The target is the crossover junction endodeoxyribonuclease RuvC.

Target sequence: MSETVLGIDPGTQKAGFAVVEQTSSAPLIVGIERLDDLIDRVRQLLENYKVGAIALGRGTHANAVAQMLSSVNVPVHLIDEHETTWRARALYFADHPPRGWRRLIPLGLLLPPRPIDDYAAVLIARRFLEEMRSRI

Starting nanobody, numbered sequentially along the chain: QVQLVESGGGLVQPGGSLRLSCAASGFTFSDASMNWYRQVPGQGLEWVTSINENDKIYYADSVKGRFTVSRDNPKSTVSLQMNSLKPEDTGVYYCMANSLEEGLGFHWGQGTQVTVSS

Co-folded model of the target and the binder:
């Protein structure tokens, strides 16, 4: 089995992506791509990283993205990841600690200065890897 | 109440054939992608093949041309025909269902042993 998973957090106009190895907690690459350009980005990622599976997040546009991804030759698995917004914020602020008085704000009220779909994609990929590791 | 039950495993000589079956219940079968994974003890899971809710089929390179997956939605079953079996095909074969249906997510069968040995 491939040790590498591509996570995708599908949005309405954009999608987060993350390439994550089974043996490493740090992603190899993350980013945000326009939905119109997503299939080309996915094909590039599959060529540049030996991806064995795509973990696709739950959402309104998940079915449309899954249909788009039917043209690639790796399995696509749907991930039901709860509390993604909270977890993605925590991951973002672990990498980008708040400064000054913002350190007193609870994470649920603290707003990142940019979209964090890439961090959500990391969580989606990790959830899939956790599922695979939980099998004996 | 979701259940997946694999059957059809056994001992076979190299070059032989086996047909695995996975009987499903407790969810809307036609909405789920159905997958076969295999595992040698002490190693990770290896993806073998998938057949999605629209009958699109995917095979791992290692089994392409030798294995054939199919689904029968009225009977809620997925089957795996395995031909030209090799010793490296030995392992426990798991059926797995994946769906966005509320409460389903990932569900796994208990597995069926396939042993290819002379």
């Amino acid at each position: 089995m491939s040790e590498t998973v591509l996570g995708i957090d599908p949005g309405t106009q954009k999608a987060g992506f993350a390439v994550v190895e089974q043996t490493s907690s740090a992603p190899l690459i993350v980013g945000i791509e326009r939905l119109d350009d997503l299939i080309d980005r996915v094909r590039q990622l599959l060529e540049n990283y030996k991806v064995g599976a795509i973990a696709l997040g739950r959402g309104t546009h998940a079915n449309a993205v899954a249909q788009m991804l039917s043209s690639v030759n790796v399995p696509v698995h749907l991930i039901d990841e709860h509390e993604t917004t909270w977890r993605a914020r925590a991951l973002y602020f672990a990498d980008h600690p708040p400064r000054g008085w913002r350190r007193l704000i609870p994470l649920g009220l603290l707003l990142p200065p940019r979209p964090i779909d890439d961090y959500a994609a990391v969580l989606i990929a990790r959830r899939f890897l956790e599922e695979m590791r939980s099998r004996i | 109440q979701v259940q997946l039950v694999e059957s059809g495993g056994g001992l076979v000589q190299p070059g032989g054939s086996l047909r695995l079956s996975c009987a499903a219940s407790g969810f809307t079968f036609s909405d789920a992608s159905m997958n076969w994974y295999r595992q040698v003890p002490g190693q990770g899971l290896e993806w073998v093949t998938s057949i999605n809710e629209n009958d699109k089929i995917y095979y791992a390179d290692s089994v392409k041309g030798r294995f054939t997956v199919s689904r029968d939605n009225p009977k809620s079953t997925v089957s795996l025909q395995m031909n030209s079996l090799k010793p490296e095909d030995t392992g426990v074969y798991y059926c797995m269902a994946n769906s966005l249906e509320e409460g389903l997510g990932f569900h796994w069968g208990q597995g069926t042993q396939v042993t290819v040995s002379s």

All structures and outcomes here come from computational prediction, not from measurement.

The first design makes N35Y in the binder's CDR1, and its predicted binding is worse than that of the starting nanobody. N35 only grazes target H77, whereas the tyrosine lies against that histidine and hydrogen-bonds to the backbone of target V76. The added contacts don't explain the loss, though the large ring may be hard to accommodate here.

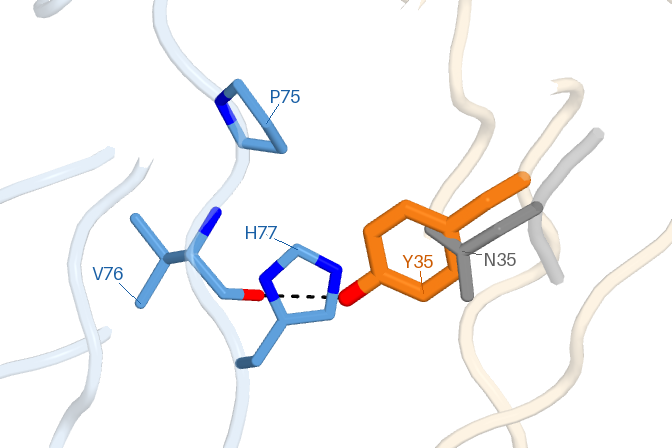
Binder N35Y beside target P75, V76 and H77, with the old side chain in gray, the new one in orange and target residues in blue. These views use one predicted model apiece and draw its polar contacts as dashes; the text follows the consensus of the predictions, so the two can differ.

E101D, in CDR3, leaves the binder about as sticky toward the target as before in the prediction. The glutamate just brushes target R58, and the shorter aspartate makes no lasting contact. Binder Y94 also comes away from target R135, apparently at little cost. The starting nanobody remains the running best.

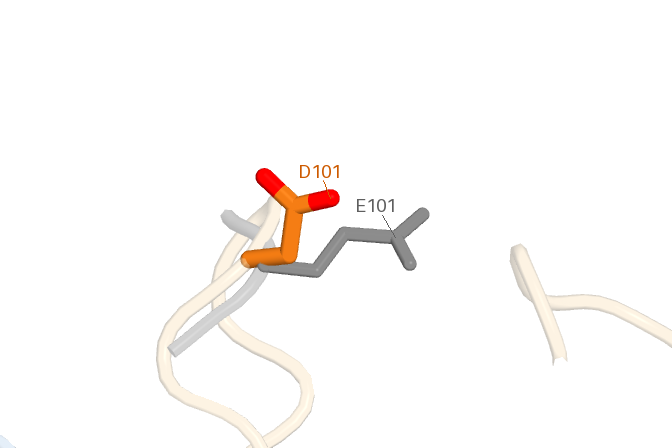
Binder E101D, with no target residue near enough to draw.

The design combining N35Y with F106L in CDR3 looks like a worse binder than the running best when modelled. Y35 rests on target P75 and H77 and again bonds to the V76 backbone. Binder F106 sits against target H77, I79, F128 and E131, but the leucine here reaches only F128 and E131. Binder N98 also leaves target H77, and binder W108 loses its hydrogen bond to target E131. Since N35Y is unfavorable alone, we can't pin the loss on the leucine.

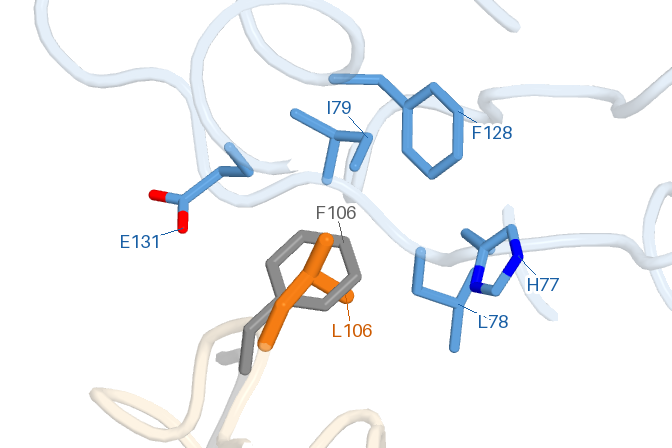
Binder F106L with target H77, L78, I79, F128 and E131.

With Y59F in CDR2, the predicted interaction gains strength over the running best. The mutation removes only a hydroxyl, and neither ring makes a stable contact with the target, so the contacts offer no explanation. Y59F is carried forward.

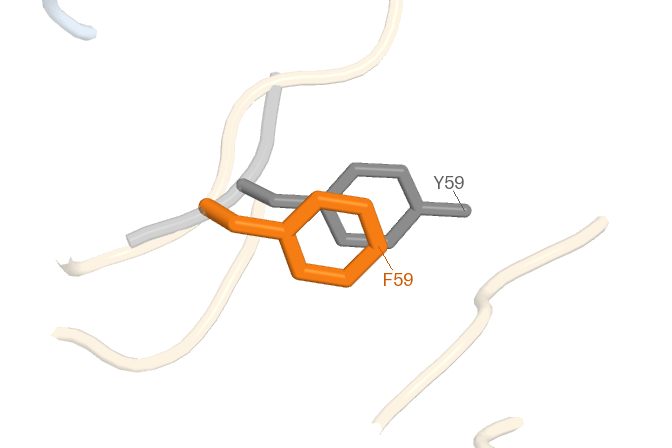
Binder Y59F, with no target residue close enough to show.

For the E102S design, another change in CDR3, binding to the target is expected to deteriorate. The glutamate has no regular partner on the target, and the serine only skims target R58. That hardly accounts for the loss, and E102 stays.

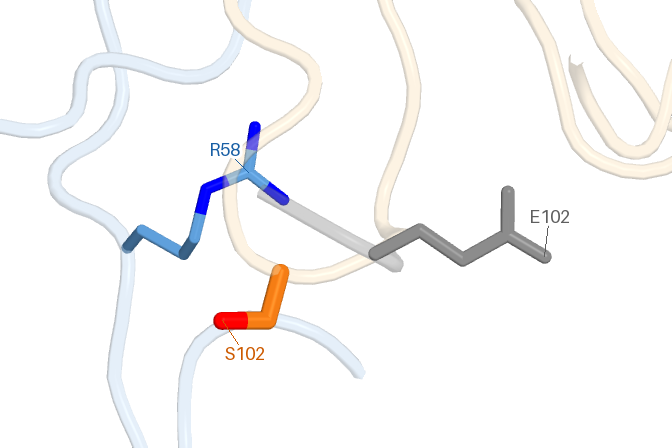
Binder E102S near target R58.

Predicted binding after F106Q is far worse than that of the running best. The binder can no longer be placed reliably on the target, so there are no new contacts to read. The phenylalanine covers a largely nonpolar patch formed by target H77, I79, F128 and E131, and a flexible, polar amide is probably a poor match for that surface.

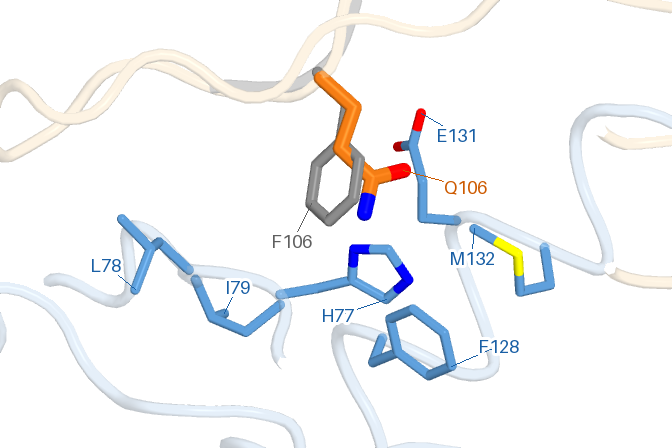
Binder F106Q laid onto the earlier design's pose, with target H77, L78, I79, F128, E131 and M132.

Together, Y58H in CDR2 and F106H are predicted to render the binder much less sticky toward the target. No dependable docked arrangement emerges. In the running best, binder Y58 hydrogen-bonds to the backbone of target S70 and leans on target N73, while F106 covers its nonpolar patch. Histidine may be too short for the first job and too polar for the second, but this design can't separate those effects.

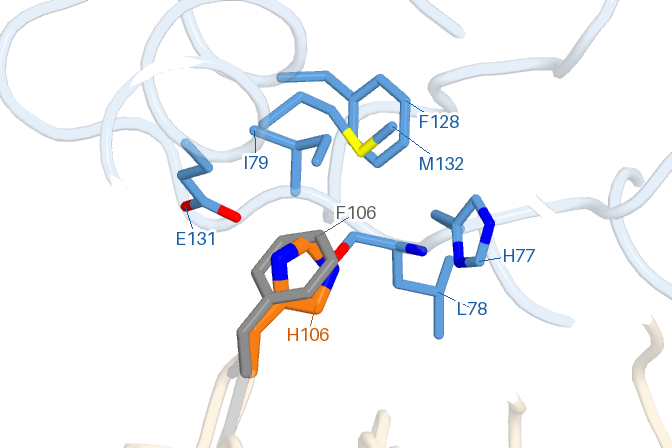
Binder F106H with target H77, L78, I79, F128, E131 and M132.

F106L, now made alone on the Y59F background, looks like a better binder than the running best in the prediction. This time the leucine keeps the phenylalanine's contacts with target H77, I79, F128 and E131. Binder M96 also settles against target H77, although binder W108 gives up its hydrogen bond to target E131. Set beside the glutamine and histidine results, this suggests that position 106 needs a hydrophobic side chain but not an aromatic one. F106L joins Y59F in the running best.

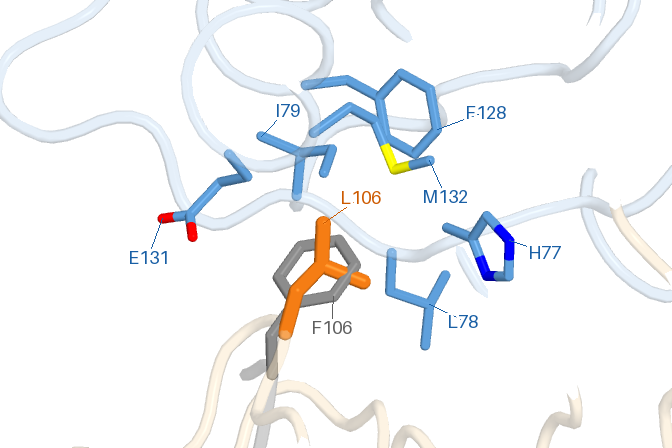
Binder F106L among target H77, L78, I79, F128, E131 and M132.

With L104I in CDR3, the modelled interaction loses strength against the running best. The leucine has no persistent target contact, and the isoleucine only brushes target R58. Binder E102 is no longer close to the like charge of target D80, which ought to help, so the contacts leave this loss unexplained.

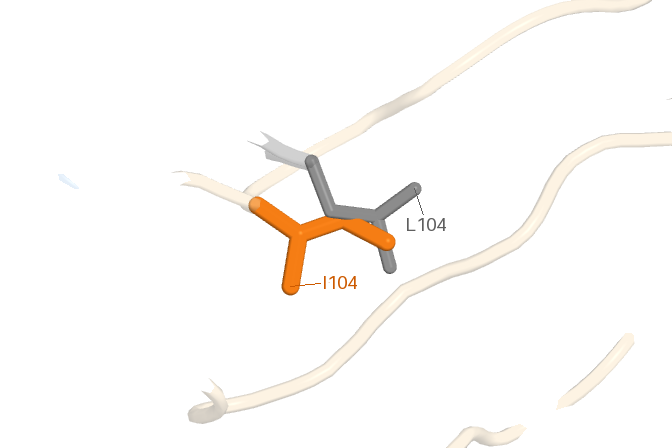
Binder L104I, with no target residue within drawing range.

When N35Y and L104I are combined, predicted binding deteriorates sharply. Neither original residue does much at the interface, yet the double mutant has no trustworthy placement on the target. Each mutation has already been unfavorable alone, and pairing them rescues neither.

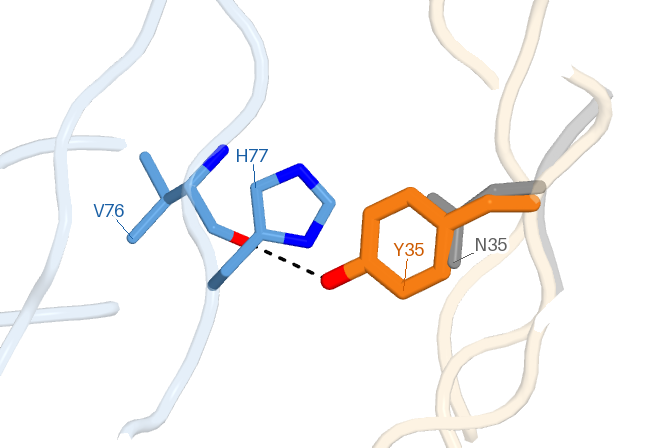
Binder N35Y beside target V76 and H77.

Computed binding after E101V together with L104I is better than that of the running best. Position 101 makes no stable target contact as either glutamate or valine. I104, unlike the leucine it replaces, nestles against target I79, R127 and E131, and its backbone hydrogen-bonds to the backbone of target D80. Binder W108 regains its bond to target E131, and binder E102 no longer sits near target D80, while binder N98 stops resting on target L78.

Because L104I alone is unfavorable on this same background, E101V makes the difference, perhaps by letting the loop adopt a shape that brings I104 onto the target. We don't know what the valine would do by itself. Both mutations are carried forward.

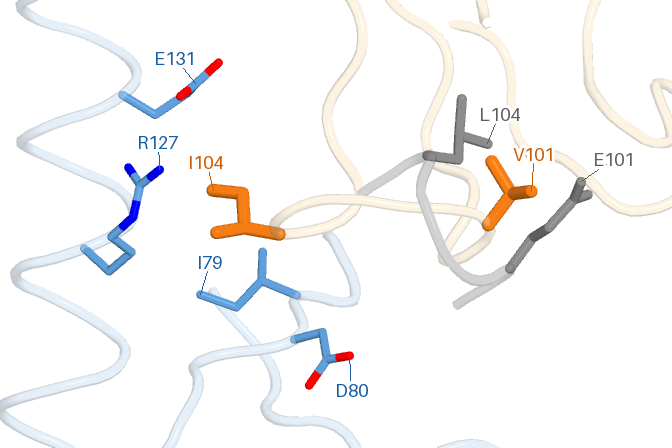
Binder L104I and E101V, with the old binder laid onto the new pose, beside target I79, D80, R127 and E131.

Pairing D31K with N35Y in CDR1 makes the modelled binder far less sticky toward the target. In the running best, D31 has no regular target partner and N35 only grazes target H77. The mutant can't be docked with any certainty, so there are no contacts to tell us which mutation is responsible.

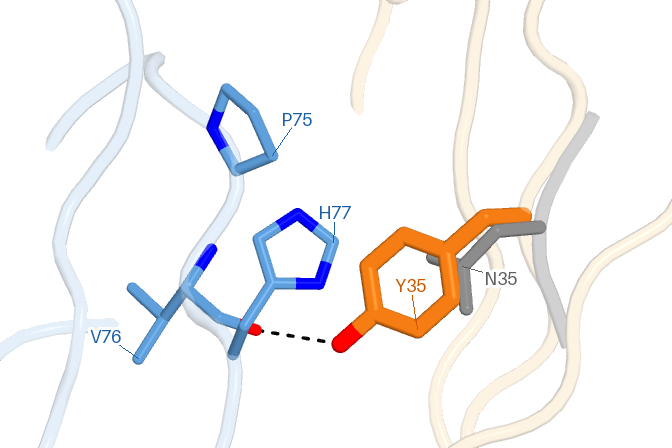
Binder N35Y with target P75, V76 and H77.

D31K alone is predicted to give neither a better nor a worse binder than the running best. Neither aspartate nor lysine engages the target, and the charge reversal seems to be tolerated. That points to N35Y as the main problem in the preceding pair. D31K is not kept.

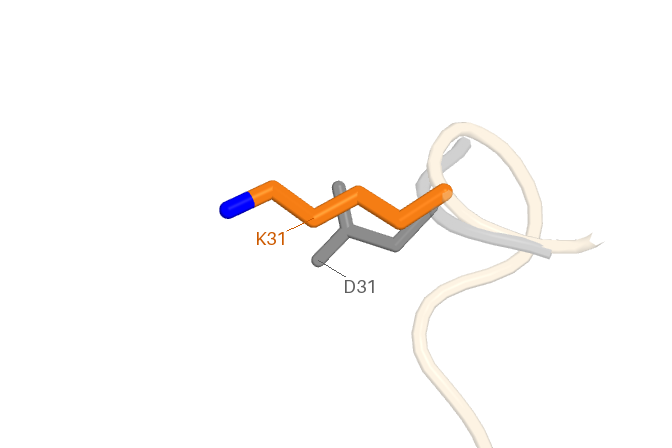
Binder D31K, with no target residue near enough to show.

With N35Y alone on the current background, the predicted interaction loses a great deal of strength against the running best. The tyrosine again turns a glancing contact with target H77 into a close one and bonds to the target V76 backbone. Binder Y37 and N98 gain packing against target H77 and L78 respectively, and binder D61 bonds to target N73. However, N98 comes off H77, and binder K56 and Y58 lose their hydrogen bonds to the backbone of target S70. The ring seems to win its own contacts by shifting the interface around it.

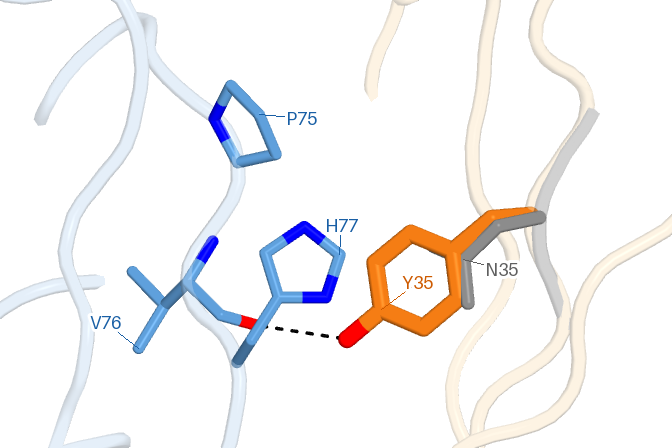
Binder N35Y next to target P75, V76 and H77.

For G103K in CDR3, binding is expected to deteriorate markedly. The glycine lightly touches target D80, whereas the lysine lies along target R58. The backbones of binder S99 and L100 now bond to that arginine, but L100 no longer packs against it. Binder I104 loses both its backbone bond to target D80 and its contact with target R127. Glycine probably permits a loop conformation that seats I104 and is difficult for lysine to adopt.

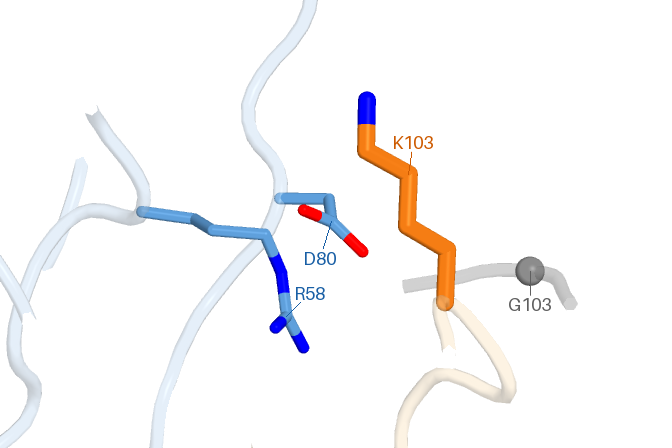
Binder G103K, with the old binder laid onto the new pose, near target R58 and D80.

Predicted binding after E102S, now in the loop carrying V101 and I104, is on par with that of the running best. Neither glutamate nor serine holds a contact with the target. The same mutation is unfavorable on the earlier background, so its effect appears to depend on the surrounding loop. E102 is retained.

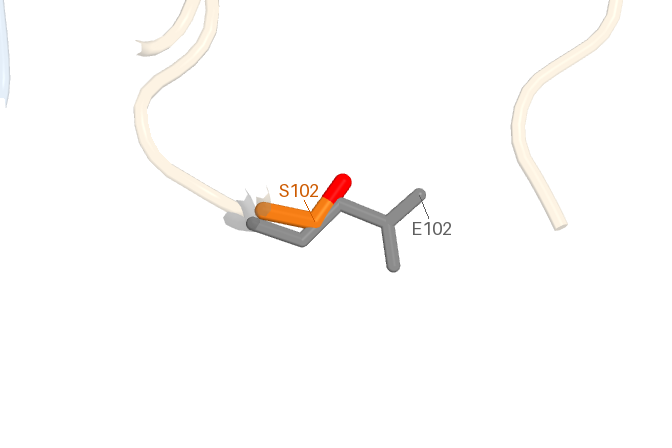
Binder E102S, with no target residue close enough to draw.

I57K, in CDR2, makes the binder no more or less sticky toward the target in the prediction. Neither side chain has a lasting target contact, and although binder N98 regains its packing against target L78, this brings no clear benefit. The running best is unchanged.

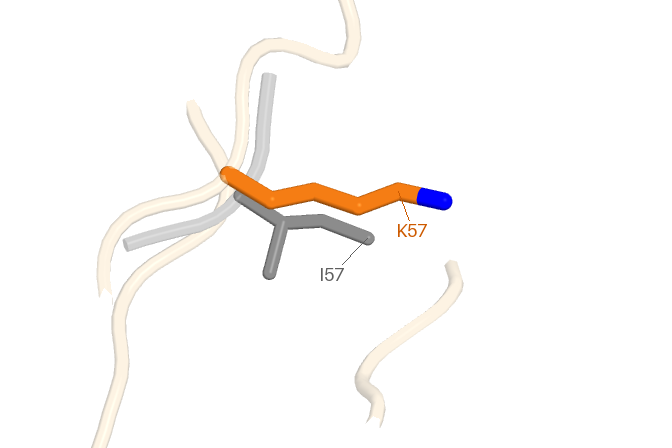
Binder I57K, with no target residue within drawing range.

The design with N35Y and E102S looks like a much worse binder than the running best when modelled. Position 102 still doesn't engage the target, while Y35 presses on target P75 and H77 and bonds to the V76 backbone. Binder Y37, K56 and L100 gain packing against target H77, S70 and D80 respectively. In exchange, K56 loses its hydrogen bond to S70, binder N98 leaves H77, and binder I104 loses its backbone bond to D80. On this background E102S alone is neutral and N35Y alone is very costly, so the tyrosine is the likely cause.

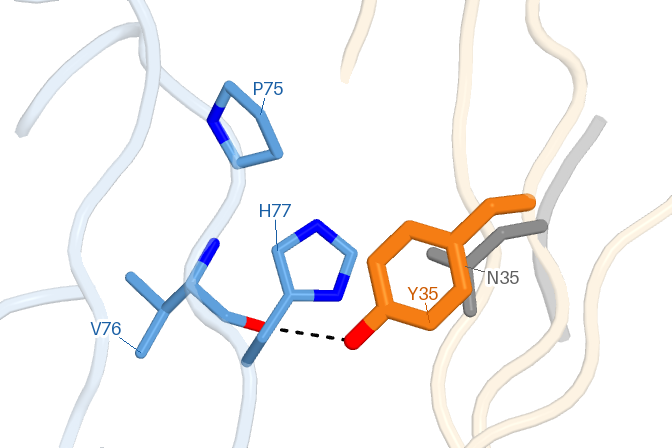
Binder N35Y alongside target P75, V76 and H77.

The best design overall carries Y59F, E101V, L104I and F106L. It is predicted to bind far better than the starting nanobody, and its interface is modelled with confidence.

Final sequence: QVQLVESGGGLVQPGGSLRLSCAASGFTFSDASMNWYRQVPGQGLEWVTSINENDKIYFADSVKGRFTVSRDNPKSTVSLQMNSLKPEDTGVYYCMANSLVEGIGLHWGQGTQVTVSS

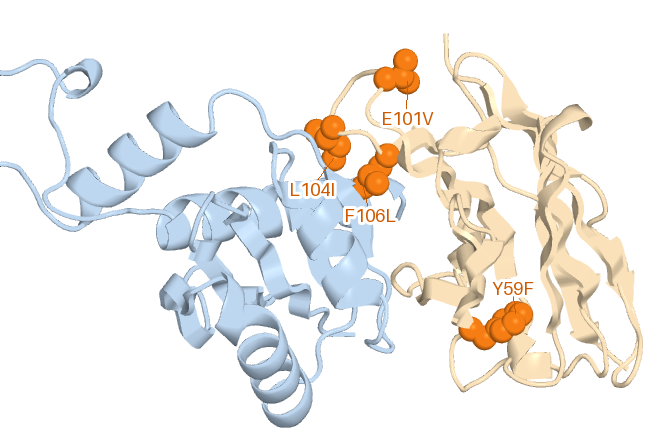
The whole final complex, with the target in pale blue, the binder in pale orange and the side chains that differ from the start as orange spheres.

Against this target, the predictions favor a CDR3 that lays hydrophobic side chains across the surface where the strand bearing target H77 and I79 meets the helix bearing R127, F128 and E131. Leucine is the best residue tried at binder position 106. Isoleucine at 104 is favored in company with V101, where it adds packing and a backbone bond to target D80. Binder M96 and N98 rest against target H77, N98 bonds to the backbone of target L78, and binder L100 covers target R58 and L78.

Around this core, the favored design keeps large aromatic and aliphatic framework residues, although none is tested by mutation. Binder Y37 bonds to target H77, and binder W47 sits on target P75. Binder L45 and W108 lie against target M132 and R135, with hydrogen bonds from W108 to target E131 and from the binder G109 backbone to R135. In CDR2, the long hydrogen-bond donors K56 and Y58 reach the backbone of target S70.

The predictions disfavor a polar side chain at binder position 106, lysine in place of G103, and tyrosine in place of the small N35, while lysine at 31 or 57 makes little difference. They favor added packing when it fits with the rest of the interface, and count against it when it displaces the hydrogen bonds to the target backbone at S70 or D80.